Designing a minibinder against SirA

A tryptophan on a beta strand is the landmark of this site on SirA, the sporulation inhibitor of replication protein from Bacillaceae. The site's strands also offer methionine, leucine, isoleucine and valine side chains, mixed with charged ones.

Target sequence: MVRYWIYLLNDEVAAHYRHRTEKVVELLREHQYAKAPLKTICRKQVEFITERLSFSRLELGLKQYFSGHVGKNLERNMFILRNDVGEEALLVVQKRRLLLVADSASLAADIGQALAQLAPSFLAVAADFADYHWLSAPAQGRKFA

Starting binder, 63 residues in three helices: LKKISEVSDEELSRALEQFQEVARMGAGGAVAMKAEEDAAELGVDLDDLYRYFIKRAREQAEN

Nothing here has been measured; all structures and outcomes come from a structure prediction model.

At the start, the binder's first helix sets F19 against target M78 and L90, and its second lays V31 and A32 on the tryptophan, target W5. Along the third helix, binder D47 pairs with target R3, binder Y50 covers target M1, R3 and V101, and binder I54 rests on target E88, A89 and L90. Each step makes substitutions in the running best, which is initially this starting binder.

Step 1 makes M25K in the first helix and A27D in the following loop. The binder bearing them is predicted to outperform the running best, and both are carried forward. Position 25 has no lasting target contact before or after, and position 27 gives up a faint touch on target Q94. Nearby, binder R24 gains a salt bridge to target E75 and loses a backbone hydrogen bond to target N77, while binder Q20 leaves target R76. The benefit may therefore be indirect.

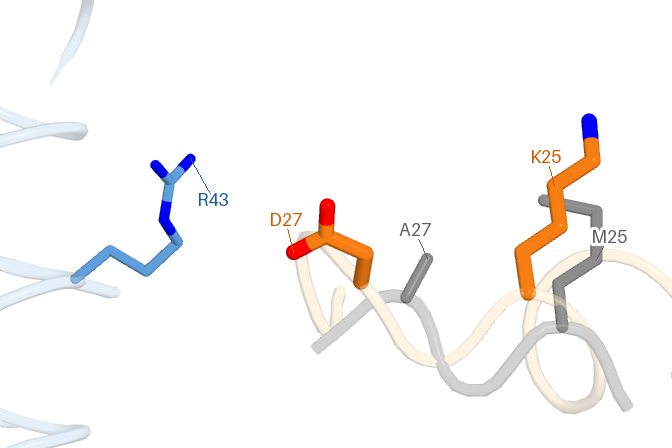
Binder substitutions M25K and A27D are shown with target R43, with old side chains in gray, new ones in orange and target residues in blue. Dashes in these pictures mark polar contacts in a single prediction; the discussion ignores those that don't recur across predictions.

Step 2 combines Q20L in the first helix with G29Y in the loop. This variant is classed as lowering predicted affinity. Leucine meets target M78 just as glutamine does, but tyrosine replaces glycine's backbone hydrogen bond to target R97 with a glancing contact. Binder F19 also comes off target M78. Glycine permits unusual backbone angles, which this loop may need.

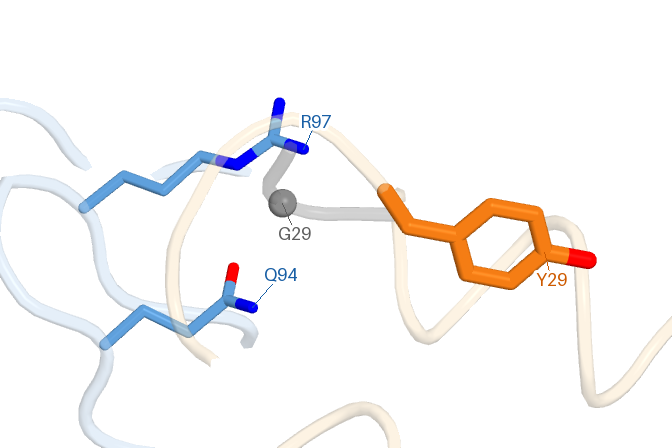
Binder G29Y is shown with target Q94 and R97.

Step 3 introduces L46R and R51K into the third helix, which lowers the computed affinity. Lysine preserves the contact with target M1 and the salt bridge to target D103. The new arginine still lies against target R3, but now brings a like charge, and binder D47 loses its salt bridge to that residue. Charge repulsion is a plausible cause.

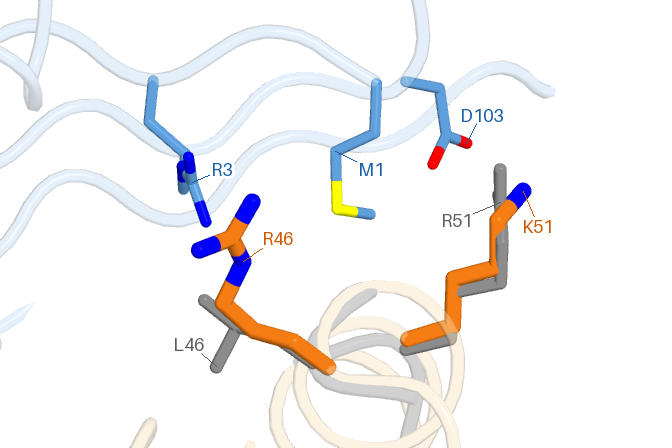
Binder L46R and R51K are shown with target M1, R3 and D103.

Step 4 makes G29S in the loop and A61I late in the third helix. The resulting binder underperforms the running best in the model. Isoleucine settles against target G71, K72 and I80, a patch that alanine hardly reaches. Serine, however, loses the backbone hydrogen bond to target R97. Since both a small and a large replacement lose that bond, glycine itself may matter here.

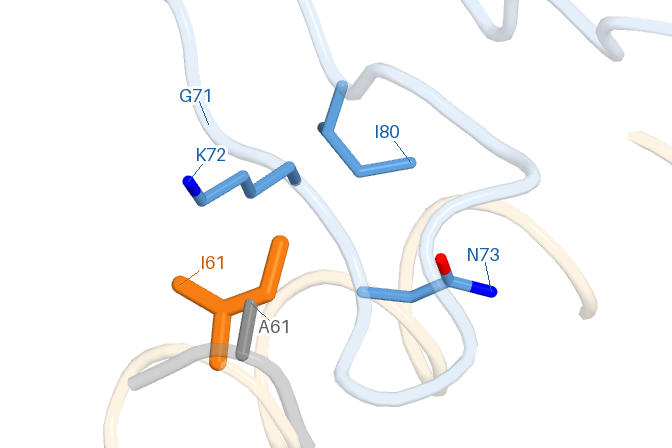
Binder A61I is shown with target G71, K72, N73 and I80.

Step 5 pairs I54Y with E62H in the third helix. The variant is predicted to be strongly affinity-lowering. Tyrosine keeps isoleucine's partners and adds target M1 and V101, with a hydrogen bond to the latter's backbone, while histidine drops a slight contact with target R82. Binder R58 no longer nestles against target E88. More contacts need not mean a better fit, and the ring may be displacing its neighbours.

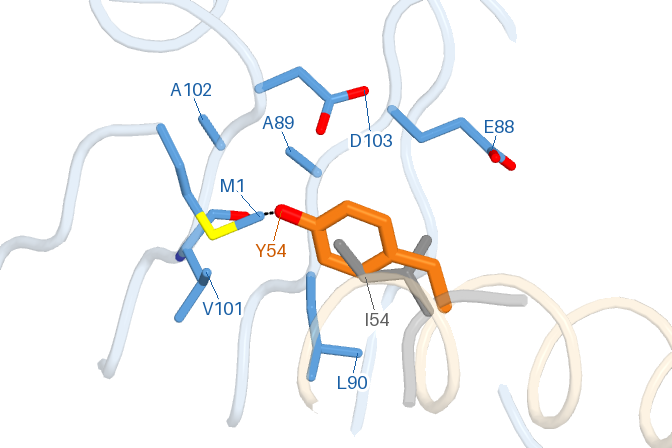
Binder I54Y is shown with target residues including M1, E88, A89, L90 and V101.

Step 6 introduces F19L in the first helix and A61R in the third, and expected affinity falls sharply. The model cannot place this binder reliably, so there are no new contacts to read. In the running best, binder F19 spans target M78, L90 and V92. Leucine may cover that hydrophobic patch poorly, although the arginine could also be responsible.

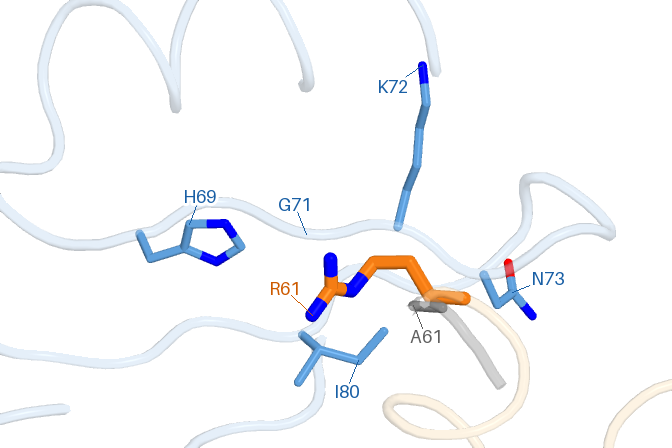
Binder A61R is shown with target H69, G71, K72, N73 and I80.

Step 7 makes Y50Q and A61Y in the third helix. The binder bearing them is predicted to fall far short of the running best. Glutamine hydrogen bonds to target R3 and stays against target V101, but loses target M1. The new tyrosine lies on target G71, K72 and I80 and hydrogen bonds to target H69. Meanwhile, binder V31 leaves target W5. Gains at the helix end apparently cannot make up for these hydrophobic losses.

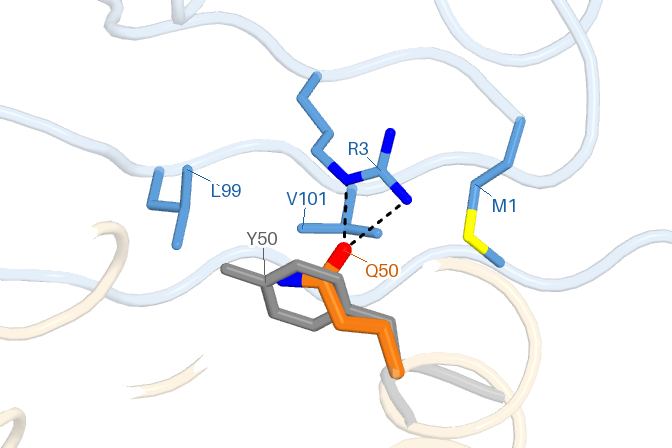
Binder Y50Q is shown with target M1, R3, L99 and V101.

Step 8 combines Q20H in the first helix with R58Y in the third. The model marks this variant as strongly affinity-lowering. Histidine adds a hydrogen bond to target R76. Tyrosine removes a like charge near target R82 and hydrogen bonds to target H69, but forfeits the salt bridge to target E88. Binder R24 also loses its bridge to target E75, and binder V31 leaves target W5. These losses may outweigh the new bonds.

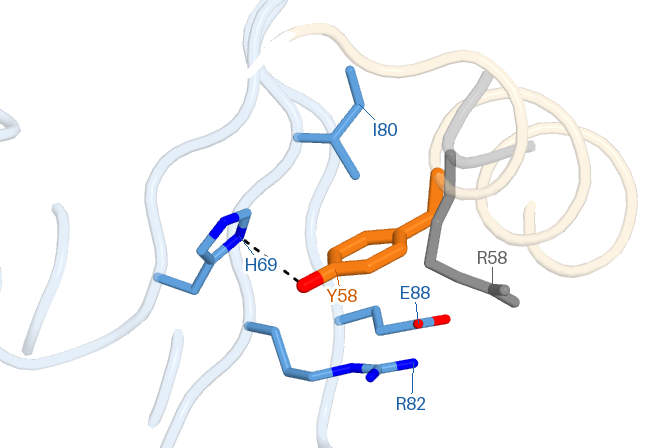
Binder R58Y is shown with target H69, I80, R82 and E88.

Step 9 puts A32R into the second helix and D47E into the third, which greatly lowers predicted affinity. The small alanine fits against target W5 and L99, whereas arginine only brushes target Q32. Glutamate keeps aspartate's charge and its contact with target M1, yet loses the salt bridge to target R3. Even a conservative substitution can alter the geometry that an ion pair needs.

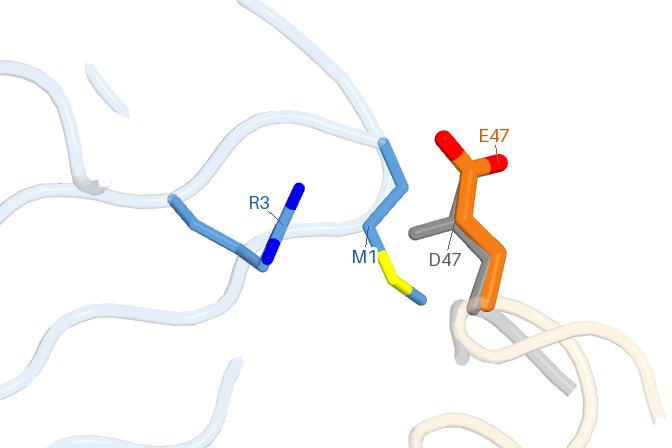
Binder D47E is shown with target M1 and R3.

Step 10 makes F19I and A61K. In the model, this binder underperforms the running best by a wide margin. Isoleucine retains only a marginal contact with target M78 and no longer reaches target L90 or V92. Lysine finds a hydrogen bond to target H69, while binder V31 shifts from target W5 to V92. Together with step 6, this suggests a need for phenylalanine's broad ring, though both steps also change position 61.

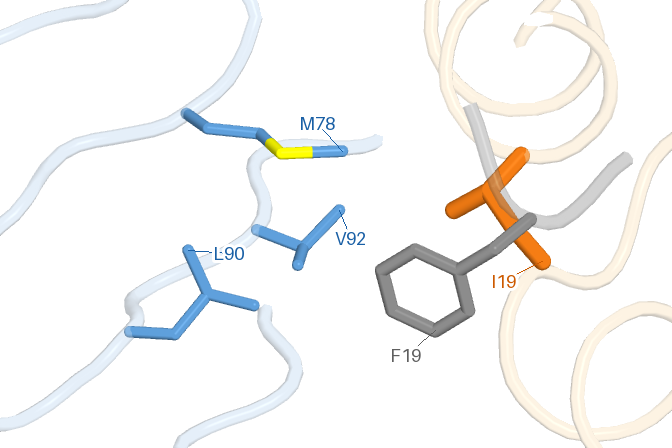
Binder F19I is shown with target M78, L90 and V92.

Step 11 pairs D47A with I54F in the third helix. The variant is computed to be strongly affinity-lowering. Alanine cannot form the salt bridge to target R3, although binder E36 picks one up. Phenylalanine extends to target M1 and V101, while binder Y50 loses its packing against target R3 and binder R58 its packing against target E88. As in step 5, a ring at position 54 may crowd the interface.

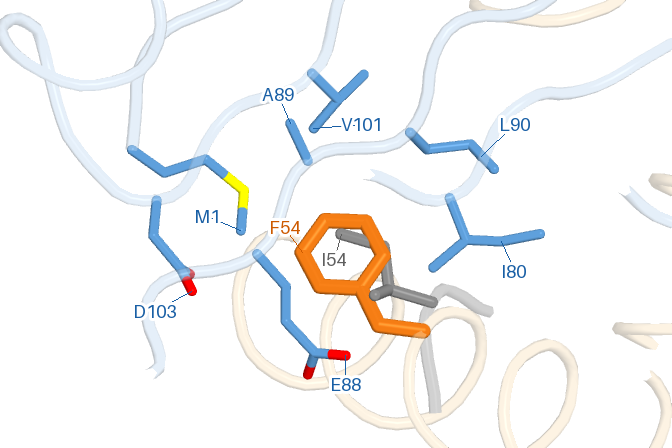
Binder I54F is shown with target residues including M1, E88, A89, L90 and V101.

Step 12 introduces Y50M and I54H, a turn apart on the third helix, and modelled affinity drops steeply. No dependable arrangement of the complex emerges. The original side chains together cover target M1, R3, V101 and the stretch from E88 to L90. A flexible methionine and a more polar histidine may be unable to hold that surface, but their effects cannot be separated.

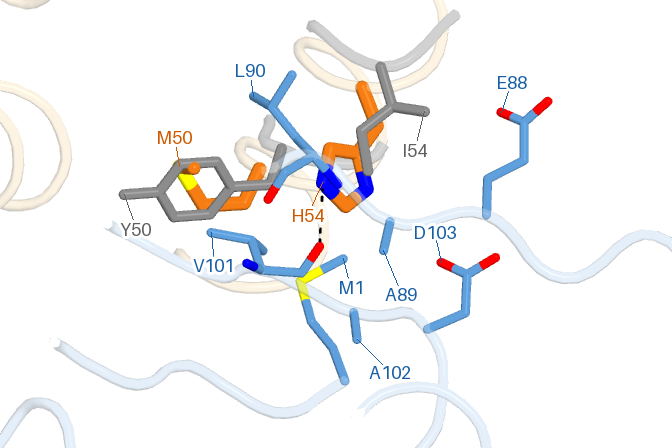
Binder Y50M and I54H are shown with target residues including M1, E88, L90 and V101.

Step 13 makes K25R in the first helix and R51V in the third. The binder bearing them is expected to underperform the running best. Position 25 still has no persistent partner. Valine loses the salt bridge to target D103 and most of the contact with target M1, which makes it the likelier cause. A new bridge from binder E62 to target R82 does not appear to compensate.

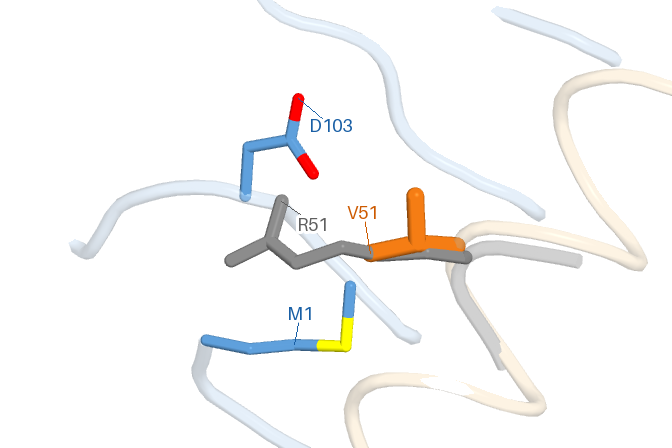
Binder R51V is shown with target M1 and D103.

Step 14 combines M33R and D38S in the second helix. This variant is predicted to be affinity-enhancing, and it becomes the running best. Where methionine simply leans on target Q32, arginine hydrogen bonds to that residue's backbone, despite the like charge of target K39 nearby. Position 38 makes no sustained target contact in either form. The new hydrogen bond is an attractive explanation, but neither substitution is tested alone.

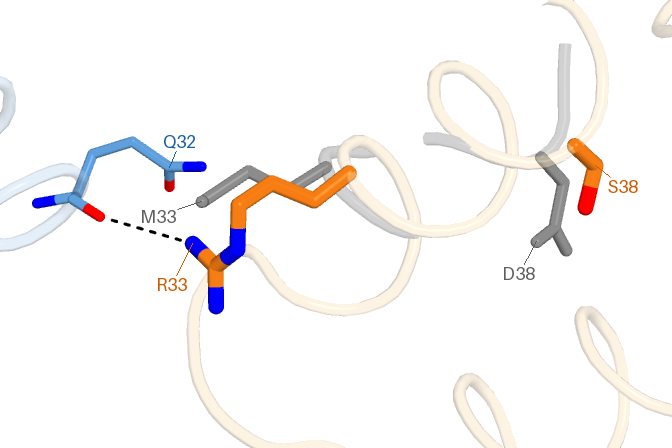
Binder M33R and D38S are shown with target Q32.

Step 15 introduces Q20Y in the first helix and Q60E in the third, which lowers predicted affinity. Tyrosine lies against target R76 and M78, where glutamine only skims target E75 and M78. Glutamate gives the currently unengaged position 60 a salt bridge to target R76. The binder also gains backbone hydrogen bonds to target N77 and K95. The cost may lie in binder F19 losing target V92 and binder R24 losing its bridge to target E75.

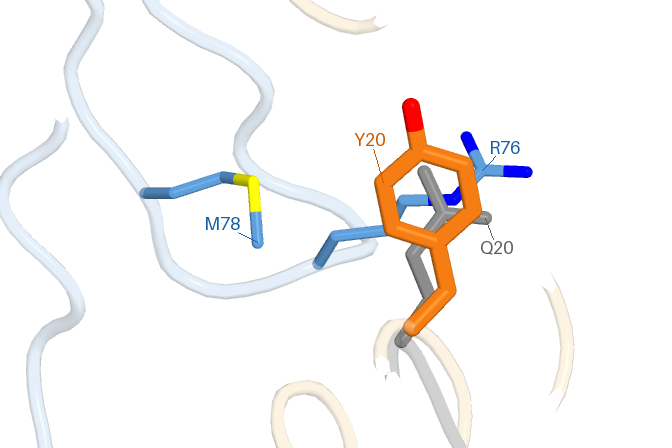
Binder Q20Y is shown with target R76 and M78.

Step 16 makes D47N and A61V in the third helix. The resulting binder trails the running best in the prediction. Valine, like alanine, only grazes target K72, N73 and I80. Asparagine keeps aspartate's shape and its contact with target M1, but offers target R3 a hydrogen bond in place of a salt bridge. The negative charge thus seems useful.

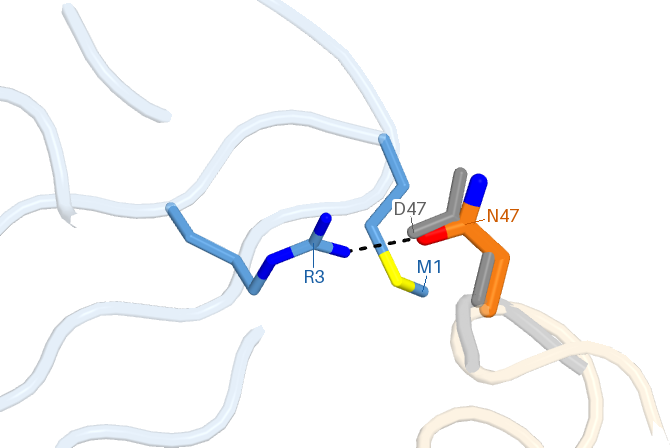
Binder D47N is shown with target M1 and R3.

Step 17 pairs A61V with its neighbour E62D. The model classes this variant as affinity-lowering. Valine again makes only light contacts, and the shorter aspartate loses a faint touch on target R82. These small changes do not explain the result. Because A61V is shared with step 16, it may contribute to that decline too.

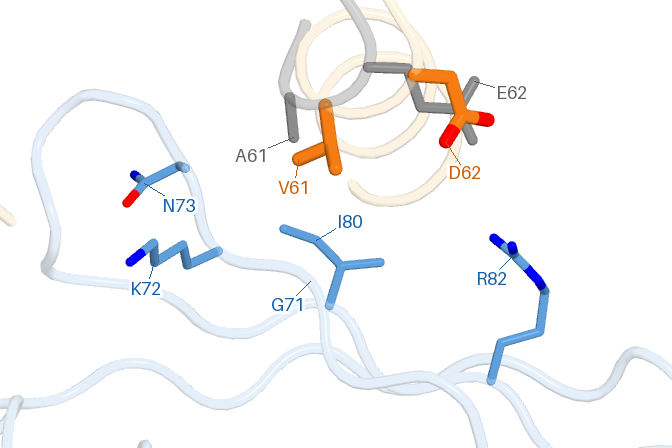
Binder A61V and E62D are shown with target G71, K72, N73, I80 and R82.

Step 18 introduces Q20Y with D45S, in the loop before the third helix. Predicted affinity stays about the same, and the running best is retained. Position 45 has no regular target partner either way. Tyrosine again meets target R76 and M78, with the same losses at binder F19 and R24 as in step 15. Those losses alone therefore seem insufficient to explain the earlier decline. Either Q60E is unfavorable despite its salt bridge, or D45S may offset a cost of the tyrosine.

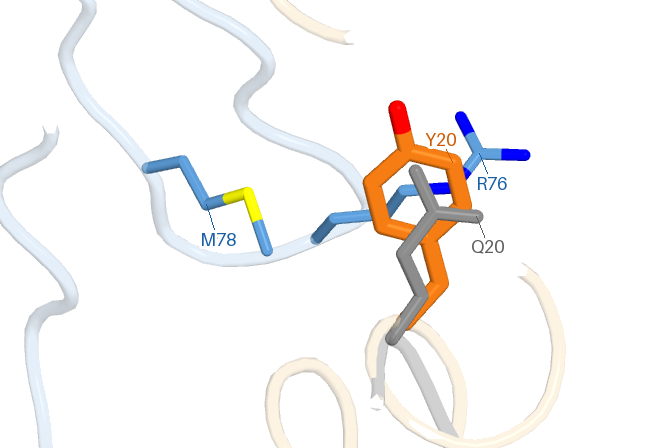
Binder Q20Y is shown beside target R76 and M78.

Step 19 makes A23L in the first helix and G26N in the adjoining loop. The binder bearing them is predicted to do far worse than the running best. Leucine turns light contacts with target N77, M78 and V92 into close ones, and asparagine rests against target K95. However, binder F19 loses target L90, binder V31 loses target W5, and binder Y50 loses target M1. The added bulk may lever all three helices out of position.

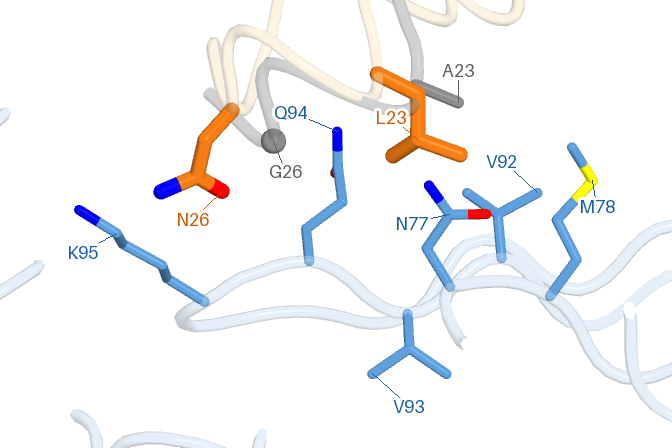
Binder A23L and G26N are shown with target N77, M78, V92, V93, Q94 and K95.

The best design overall comes from step 14. It carries M25K, A27D, M33R and D38S, is predicted to be far better than the start, and has a confidently modelled interface.

Final sequence: LKKISEVSDEELSRALEQFQEVARKGDGGAVARKAEESAAELGVDLDDLYRYFIKRAREQAEN

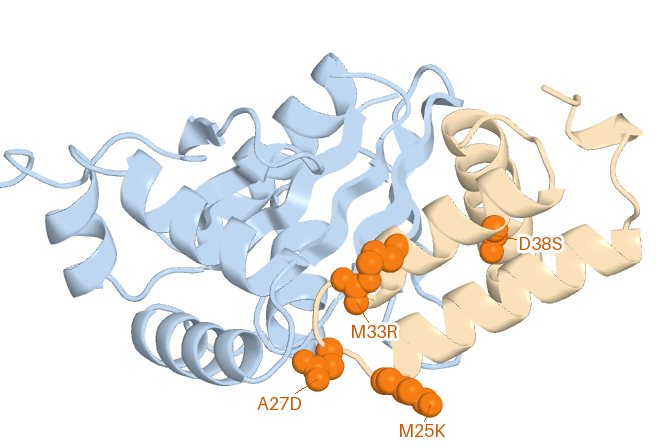
The whole final complex is shown with the target in pale blue, the binder in pale orange and the side chains that differ from the start as orange spheres.

What does SirA want from a binder? Since substitutions come in pairs, the preference at any one position is an inference. The predictions favor a closely fitted hydrophobic centre: phenylalanine at binder position 19 over target M78, L90 and V92, tyrosine at 50 over target M1, R3 and V101, and isoleucine at 54 against target E88 to L90. Small nonpolar residues complete it, with binder V31 and A32 on target W5 and binder A57 on target I80.

Around that centre, they favor matched charges, with binder R24 facing target E75, binder D47 facing target R3, binder R51 facing target D103 and binder R58 facing target E88. They also favor a glycine-rich loop whose backbone can reach target Q94 and R97, and possibly a hydrogen bond donor at binder position 33 for the backbone of target Q32.

On the binder, the predictions argue against rings at 54, a positive charge at 46, replacing the glycine at 29, and added bulk around 23, 26 and 32. No variant with a larger side chain at 61 comes out ahead. Above all, they discourage gaining contacts at the edge of the site at the expense of the hydrophobic centre and its surrounding salt bridges.